A glutamate on a helix of muconolactone delta-isomerase, the target, sat at the heart of this binding site, with two arginines beside it and nonpolar side chains nearby. The binder was an 87-residue helical miniprotein. All structures and binding outcomes described here were computed predictions, and none was measured in an experiment.

Target sequence: MMEFLVEFEIRVPDGTPASEVRERERAEAAAAEKLVEEGHLLRLWTRDTPSSGTTVLGLYRADGRAELDRRLGALPLHEWMKITVTPLGPHPNDPANAPATALRS

Starting binder sequence: SAEAEMKRELMERLAERARAAGLSSKADRRRMFYLSLRLAIYPVSSTEEILEEMLEEALEDGLEAVARVIRRQMEAYRELSEKYASQ

Predicted structure:
């Protein structure tokens, strides 16, 4: 699987009934938990930027950009989202790749 | 900005409290996703209303651990509101 850093900015359209907003938000939470269970959503962060405020970042795994785009497009809030995807590659010095023997010493 | 700083502190406290509560059930984790999603995407001025609504929902659904996290977050909101009101 390939990894992707995904940035989400969500804007609820003016005039959307509050009950519809809450229903979609609840469905979004359920969809996100399913992605966690299936191993597609690994981490979430609140991104703090001085000039633009706070956004949500996610570390995703998928079998390529097309699969990722399909999964993101199926999210209940998708039509209210501005999404930026940055594909990620492995780094030779990534601490997460330390040998298991080194972690035990 | 003061609002951005307050929101960042609130979200950090929420993450700490959720971790300390040991939310192990699927229902608890889904509710925490829902709560954190709403708190992240709405302005800090909406925090009290969101917490009040979702406390009622958590208690109605018997999600006691989530309700405890929400109550502690309401305390954090009051504390930080005072801190940032003096700025």
């Amino acid at each position: 699987m390939m990894e992707f850093l995904v940035e989400f900015e969500i804007r609820v359209p003016d005039g959307t009934p509050a009950s519809e907003v809450r229903e979609r938000e609840r469905a979004e939470a359920a969809a996100a938990e399913k992605l966690v269970e299936e191993g597609h959503l690994l981490r979430l962060w609140t991104r703090d930027t001085p000039s633009s405020g706070t956004t949500v970042l996610g570390l995703y795994r998928a079998d390529g950009r097309a699969e990722l785009d399909r999964r993101l497009g199926a999210l209940p809030l998708h039509e209210w989202m501005k999404i930026t995807v940055t594909p990620l590659g492995p780094h030779p010095n990534d601490p997460a790749n330390a040998p298991a023997t080194a972690l035990r010493s | 900005s003061a609002e951005a700083e307050m929101k960042r502190e609130l979200m950090e406290r929420l993450a700490e409290r959720a971790r300390a509560a040991g939310l192990s059930s699927k229902a608890d984790r889904r509710r925490m996703f829902y709560l954190s999603l709403r708190l992240a995407i709405y302005p800090v001025s909406s925090t009290e209303e969101i917490l009040e609504e979702m406390l009622e929902e958590a208690l109605e659904d018997g999600l006691e651990a989530v309700a405890r996290v929400i109550r502690r977050q309401m305390e954090a909101y009051r504390e930080l509101s005072e801190k940032y009101a003096s700025q």

The binder's second helix made most of the contacts, lying against that glutamate, target E25, and its neighbors. Each variant introduced swaps into the parent sequence, meaning the best binder up to that point, and was compared with it.

## Variant 1: Y34R and I41Y

Binder Y34 had rested against target E25 and R26, and binder I41 against target I10. The predicted effect of swapping both was strongly unfavorable. The variant could not be placed reliably on the target, and neither swap could be blamed alone.

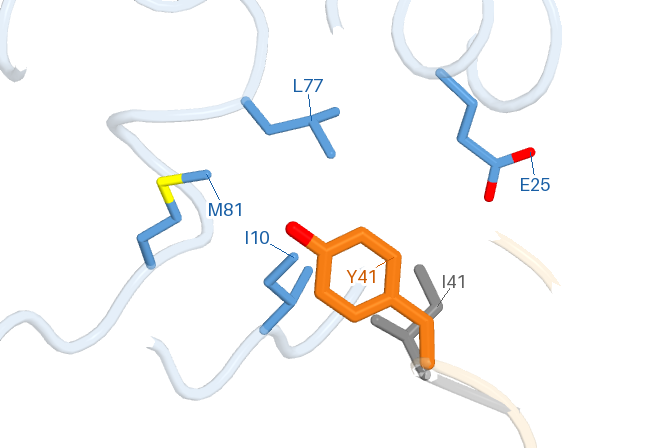
I41Y overlaid on the parent's pose near target I10, E25, L77 and M81, with the old side chain gray, the new one orange and target residues blue. Only one of the repeated predictions is pictured each time, with dashes for its possible hydrogen bonds; the text goes by what most predictions agree on, which may be fewer bonds.

## Variant 2: Y34T and L37Y

Binder Y34 and L37 both touched target E25, with L37 also reaching target E28. The modelled interface was worse than that of the parent sequence. Its geometry was uncertain, but shrinking one side chain while enlarging its neighbor may have spoiled the fit.

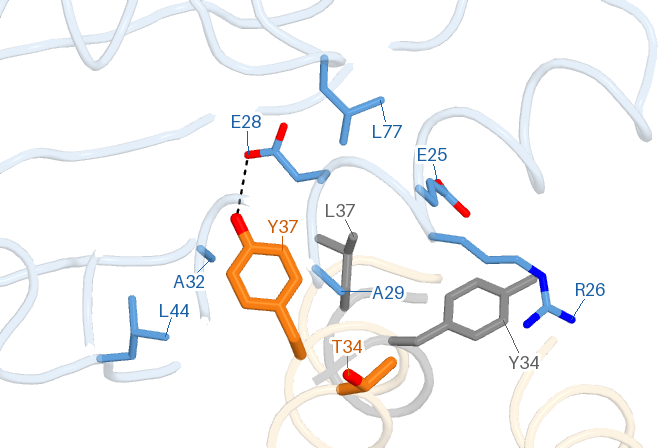
L37Y and Y34T with target residues including E25, R26 and E28.

## Variant 3: R30L, I41H and E57D

Binder R30 had leaned on target E33, I41 had touched target I10, and E57 had formed a salt bridge with target R26. Together the swaps impaired predicted binding. No dependable arrangement emerged, and altered charge pairing or poorer nonpolar packing could each have contributed.

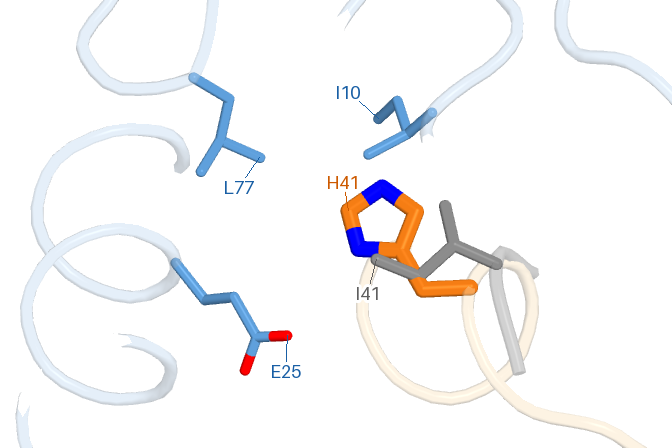
I41H overlaid on the parent's pose near target I10, E25 and L77.

## Variant 4: E57K

This swap reversed the charge of binder E57, the third-helix partner of target R26. Predicted affinity went sharply down. The binding mode was unresolved, but lysine probably turned an attraction into a repulsion.

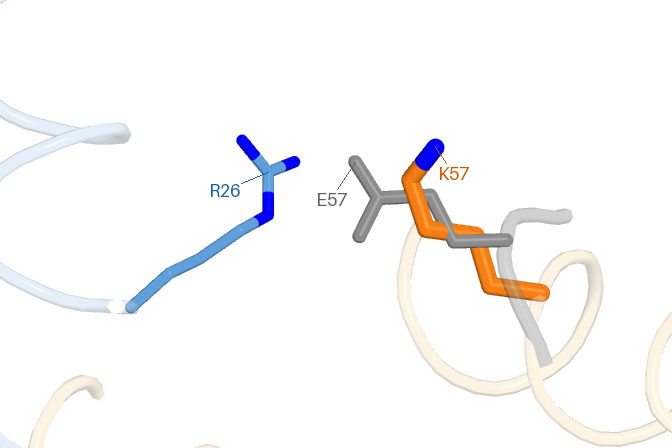
E57K beside target R26.

## Variant 5: R29D and L37R

Binder R29 had paired with target E33, while L37 lay against target E25 and E28. The computed verdict was strongly unfavorable, with no trustworthy placement. Aspartate may have repelled target E33, or arginine may have fitted poorly in the leucine's space.

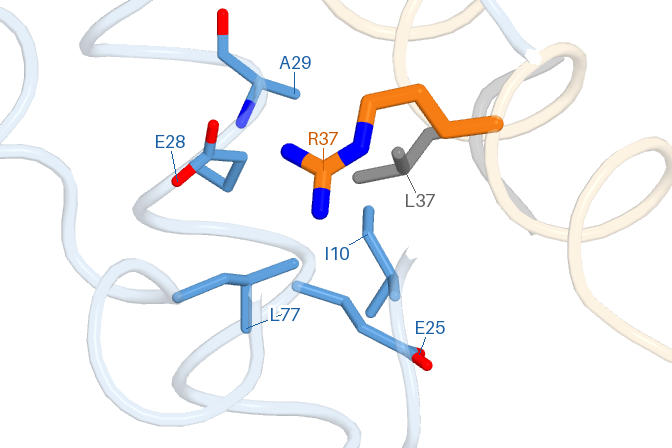
L37R overlaid on the parent's pose near target I10, E25, E28 and L77.

## Variant 6: E12R and A40L

Binder E12 had no consistent target contact, and A40 only grazed target V56. The predicted interface was better than the parent's, so both swaps were carried forward. Binder R12 still had no steady partner, while L40 brushed target T54 and V56. Leucine may have filled space over the target's strand, although such light contacts explained little and the swaps were not tested separately.

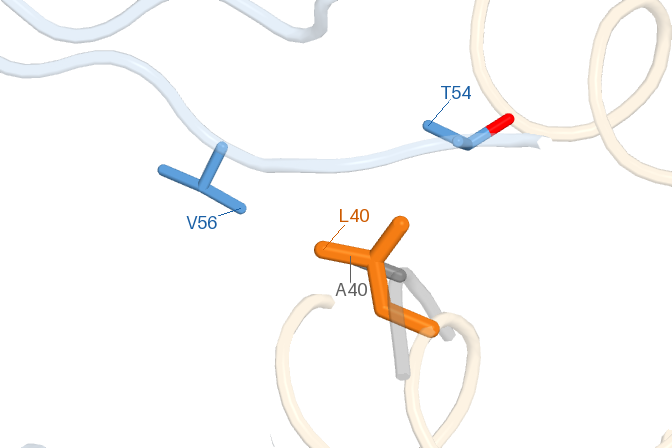
A40L beside target T54 and V56.

## Variant 7: K26Y

Binder K26 had lain against target E37 and formed a salt bridge with it. Placed in the parent sequence, tyrosine severely impaired predicted binding. No clear docking remained, plausibly because a neutral ring could not replace the charge pair.

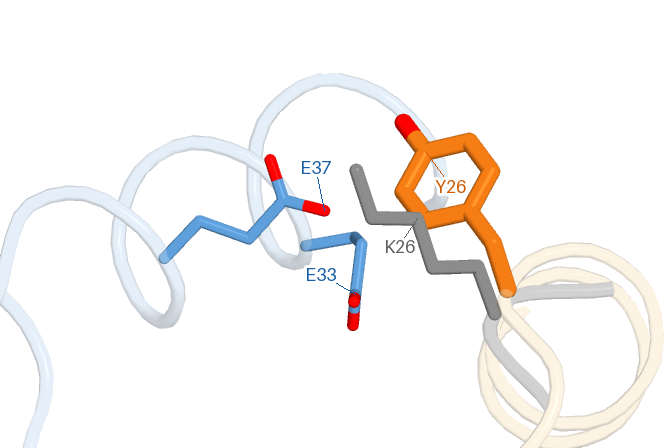
K26Y near target E33 and E37.

## Variant 8: R38A

Binder R38 had formed a salt bridge with target E25 while sitting near the like-charged target R22. Predicted affinity stayed about flat, and the parent sequence was kept. Binder A38 scarcely reached target E25, and binder Y42 gained contact with target V21. Relief from repulsion may have offset the lost attraction.

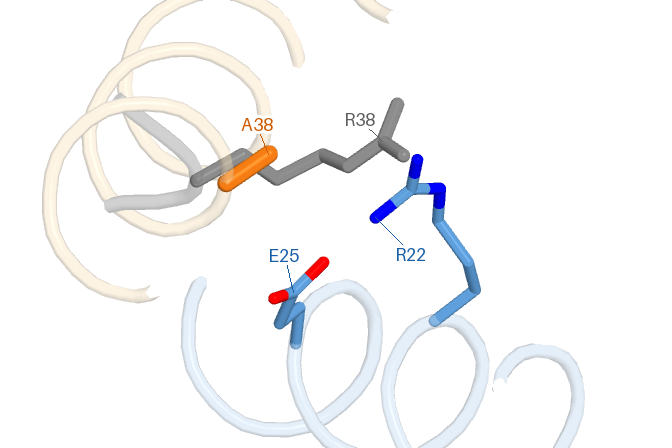
R38A beside target R22 and E25.

## Variant 9: L40Y, I41R and E53R

Binder L40 had skimmed target T54 and V56, I41 had touched target I10 and E25, and E53 had paired with target R22. The prediction for this trio was strongly unfavorable and gave no reliable structure. Repulsion from target R22, a charge beside nonpolar target I10 and crowding by tyrosine were all possible causes.

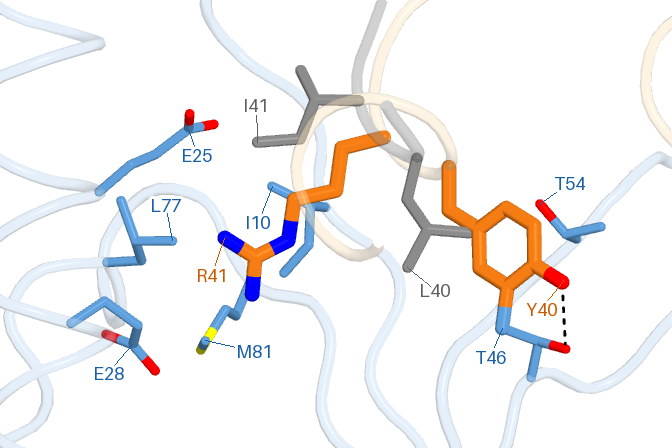
I41R and L40Y with target residues including I10, E25, T46 and T54.

## Variant 10: Y34K and R38Y

Binder Y34 had covered target E25 and R26, and R38 had bridged to that same glutamate. The modelled interface was far worse than the parent's. With no settled arrangement to inspect, the loss could not be traced to either swap.

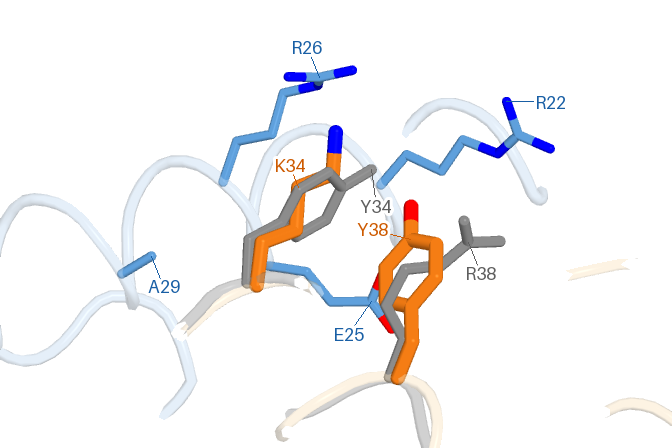
R38Y and Y34K overlaid on the parent's pose near target R22, E25, R26 and A29.

## Variant 11: F33N

Binder F33 had nestled against target A29, A32 and L44. Swapping in asparagine greatly weakened predicted binding and left the binder's position uncertain. Alanines leave room on a helix surface for a broad nonpolar ring, and a small polar amide probably could not cover this patch.

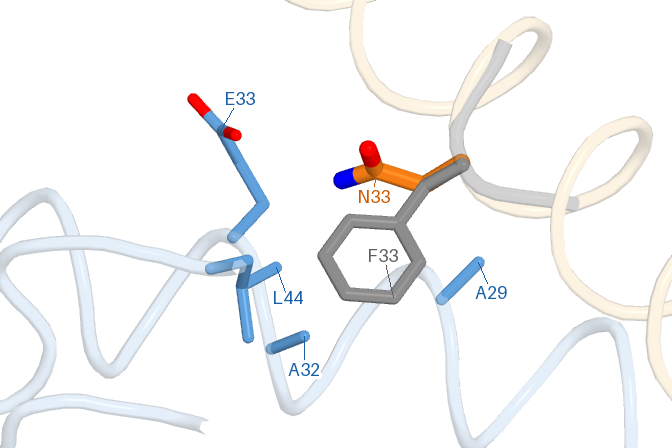
F33N near target A29, A32, E33 and L44.

## Variant 12: R38Q

Glutamine replaced binder R38, the partner of target E25 and neighbor of target R22. Predicted affinity fell steeply, and no credible placement was found. Because alanine had been tolerated here, the lost salt bridge alone could not explain the result.

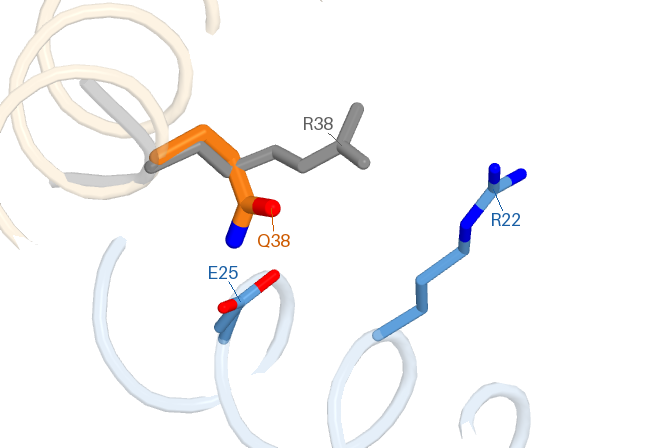
R38Q overlaid on the parent's pose beside target R22 and E25.

## Variant 13: R30H

Binder R30 had rested on target E33. The computed call on histidine was unfavorable. Binder H30 made hydrogen bonds to the backbone of target R26 and A30 and touched target A29 and A30. These new contacts apparently did not make up for losing a long, positive side chain beside a glutamate.

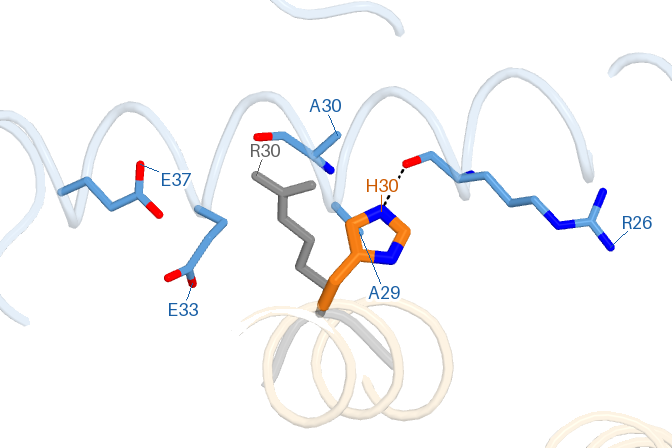
R30H near target R26, A29, A30 and E33.

## Variant 14: L37H

Binder L37 had sat against target E25, E28 and L77. The predicted interface was better with histidine, and this variant became the parent sequence. Binder H37 touched target I10 and E25 and formed a hydrogen bond with the latter. That bond may have helped, although the salt bridges from binder R38 to target E25 and from binder E53 to target R22 were lost.

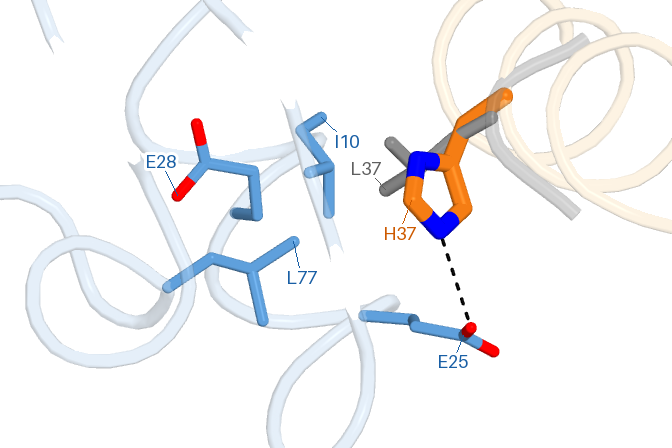
L37H among target I10, E25, E28 and L77.

## Variant 15: R29F, Y34R and H37L

Binder R29 had paired with target E33, Y34 had touched target E25 and R26, and H37 had hydrogen-bonded to target E25. Together the swaps boosted predicted binding, and all were carried forward.

Binder F29 lay across target A32, E33 and V36. Binder R34 kept the tyrosine's partners despite the like charge of target R26, and the restored L37 met target E25, E28 and L77. Binder R30 gained a salt bridge with target E33 and contact with target A29. Binder F33 traded target E33 and V36 for target E28, and binder L40 lost touch with target T46.

Broader nonpolar coverage, with binder R30 taking over the charge pair, was a plausible explanation, but no swap was isolated. The result also showed that Y34R, part of variant 1, could be accommodated in different company.

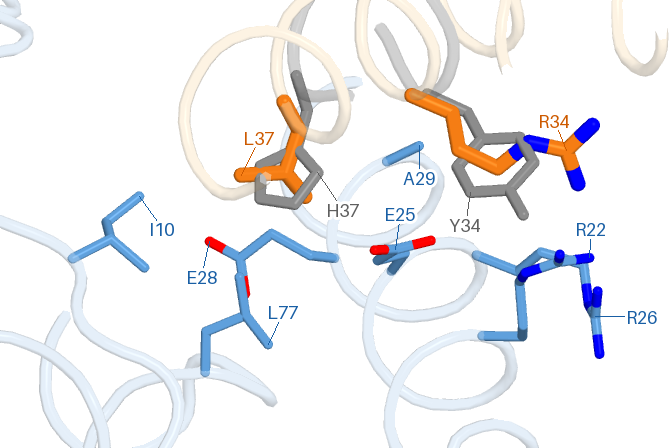
Y34R and H37L with target residues including E25, R26, E28 and L77.

## Variant 16: R30T, L37Y and I41L

Binder R30 had bridged to target E33, L37 had touched target E25, E28 and L77, and I41 had met target I10 and V12. Predicted affinity dropped sharply, leaving no well-defined complex. The lost charge, the bulkier ring or the altered branching could each have been responsible.

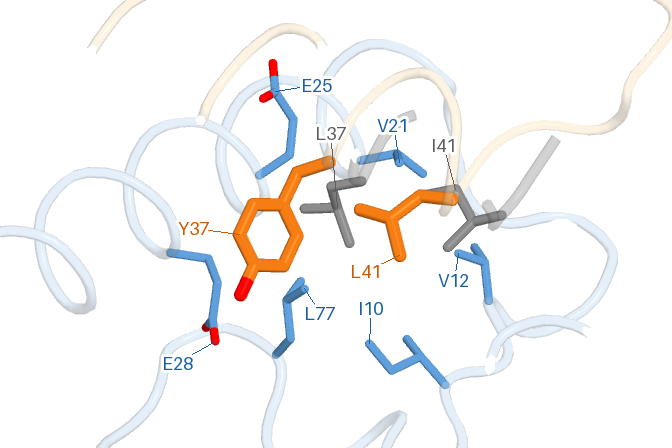
I41L and L37Y with target residues including I10, V12, E25 and L77.

## What the target wanted

The best design was variant 15, whose predicted binding was far better than that of the start and whose interface was modelled with confidence. Its net swaps were E12R, R29F, Y34R and A40L.

Final binder sequence: SAEAEMKRELMRRLAERARAAGLSSKADFRRMFRLSLRLLIYPVSSTEEILEEMLEEALEDGLEAVARVIRRQMEAYRELSEKYASQ

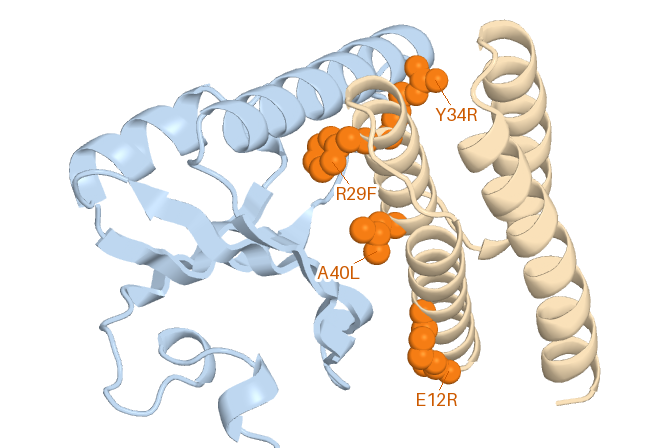
The final complex, with the target pale blue, the binder pale orange and side chains that differ from the start as orange spheres.

The predictions favored a nonpolar stripe along the binder's second helix. The clearest case was the aromatic ring of F33 over target A29, A32 and L44. Binder F29 near target V36, L40 at target T54, and I41 against target I10 and V12 extended the stripe, though these positions were only changed alongside others. Binder position 37 accepted leucine or a hydrogen-bonding histidine beside target E25, and position 34 accepted tyrosine or, in the final combination, arginine.

Around the stripe, the predictions favored complementary charges: binder K26 for target E37, binder R30 for target E33, binder E57 near target R26 and, less certainly, binder E53 for target R22. Binder position 38 tolerated arginine or alanine but not glutamine. The swaps to avoid were those that put a small polar residue at binder position 33, removed the positive charge at 26 or 30, or reversed the charge at 57. Tyrosine or arginine at 37 and replacements of I41 also appeared only in variants predicted to bind worse.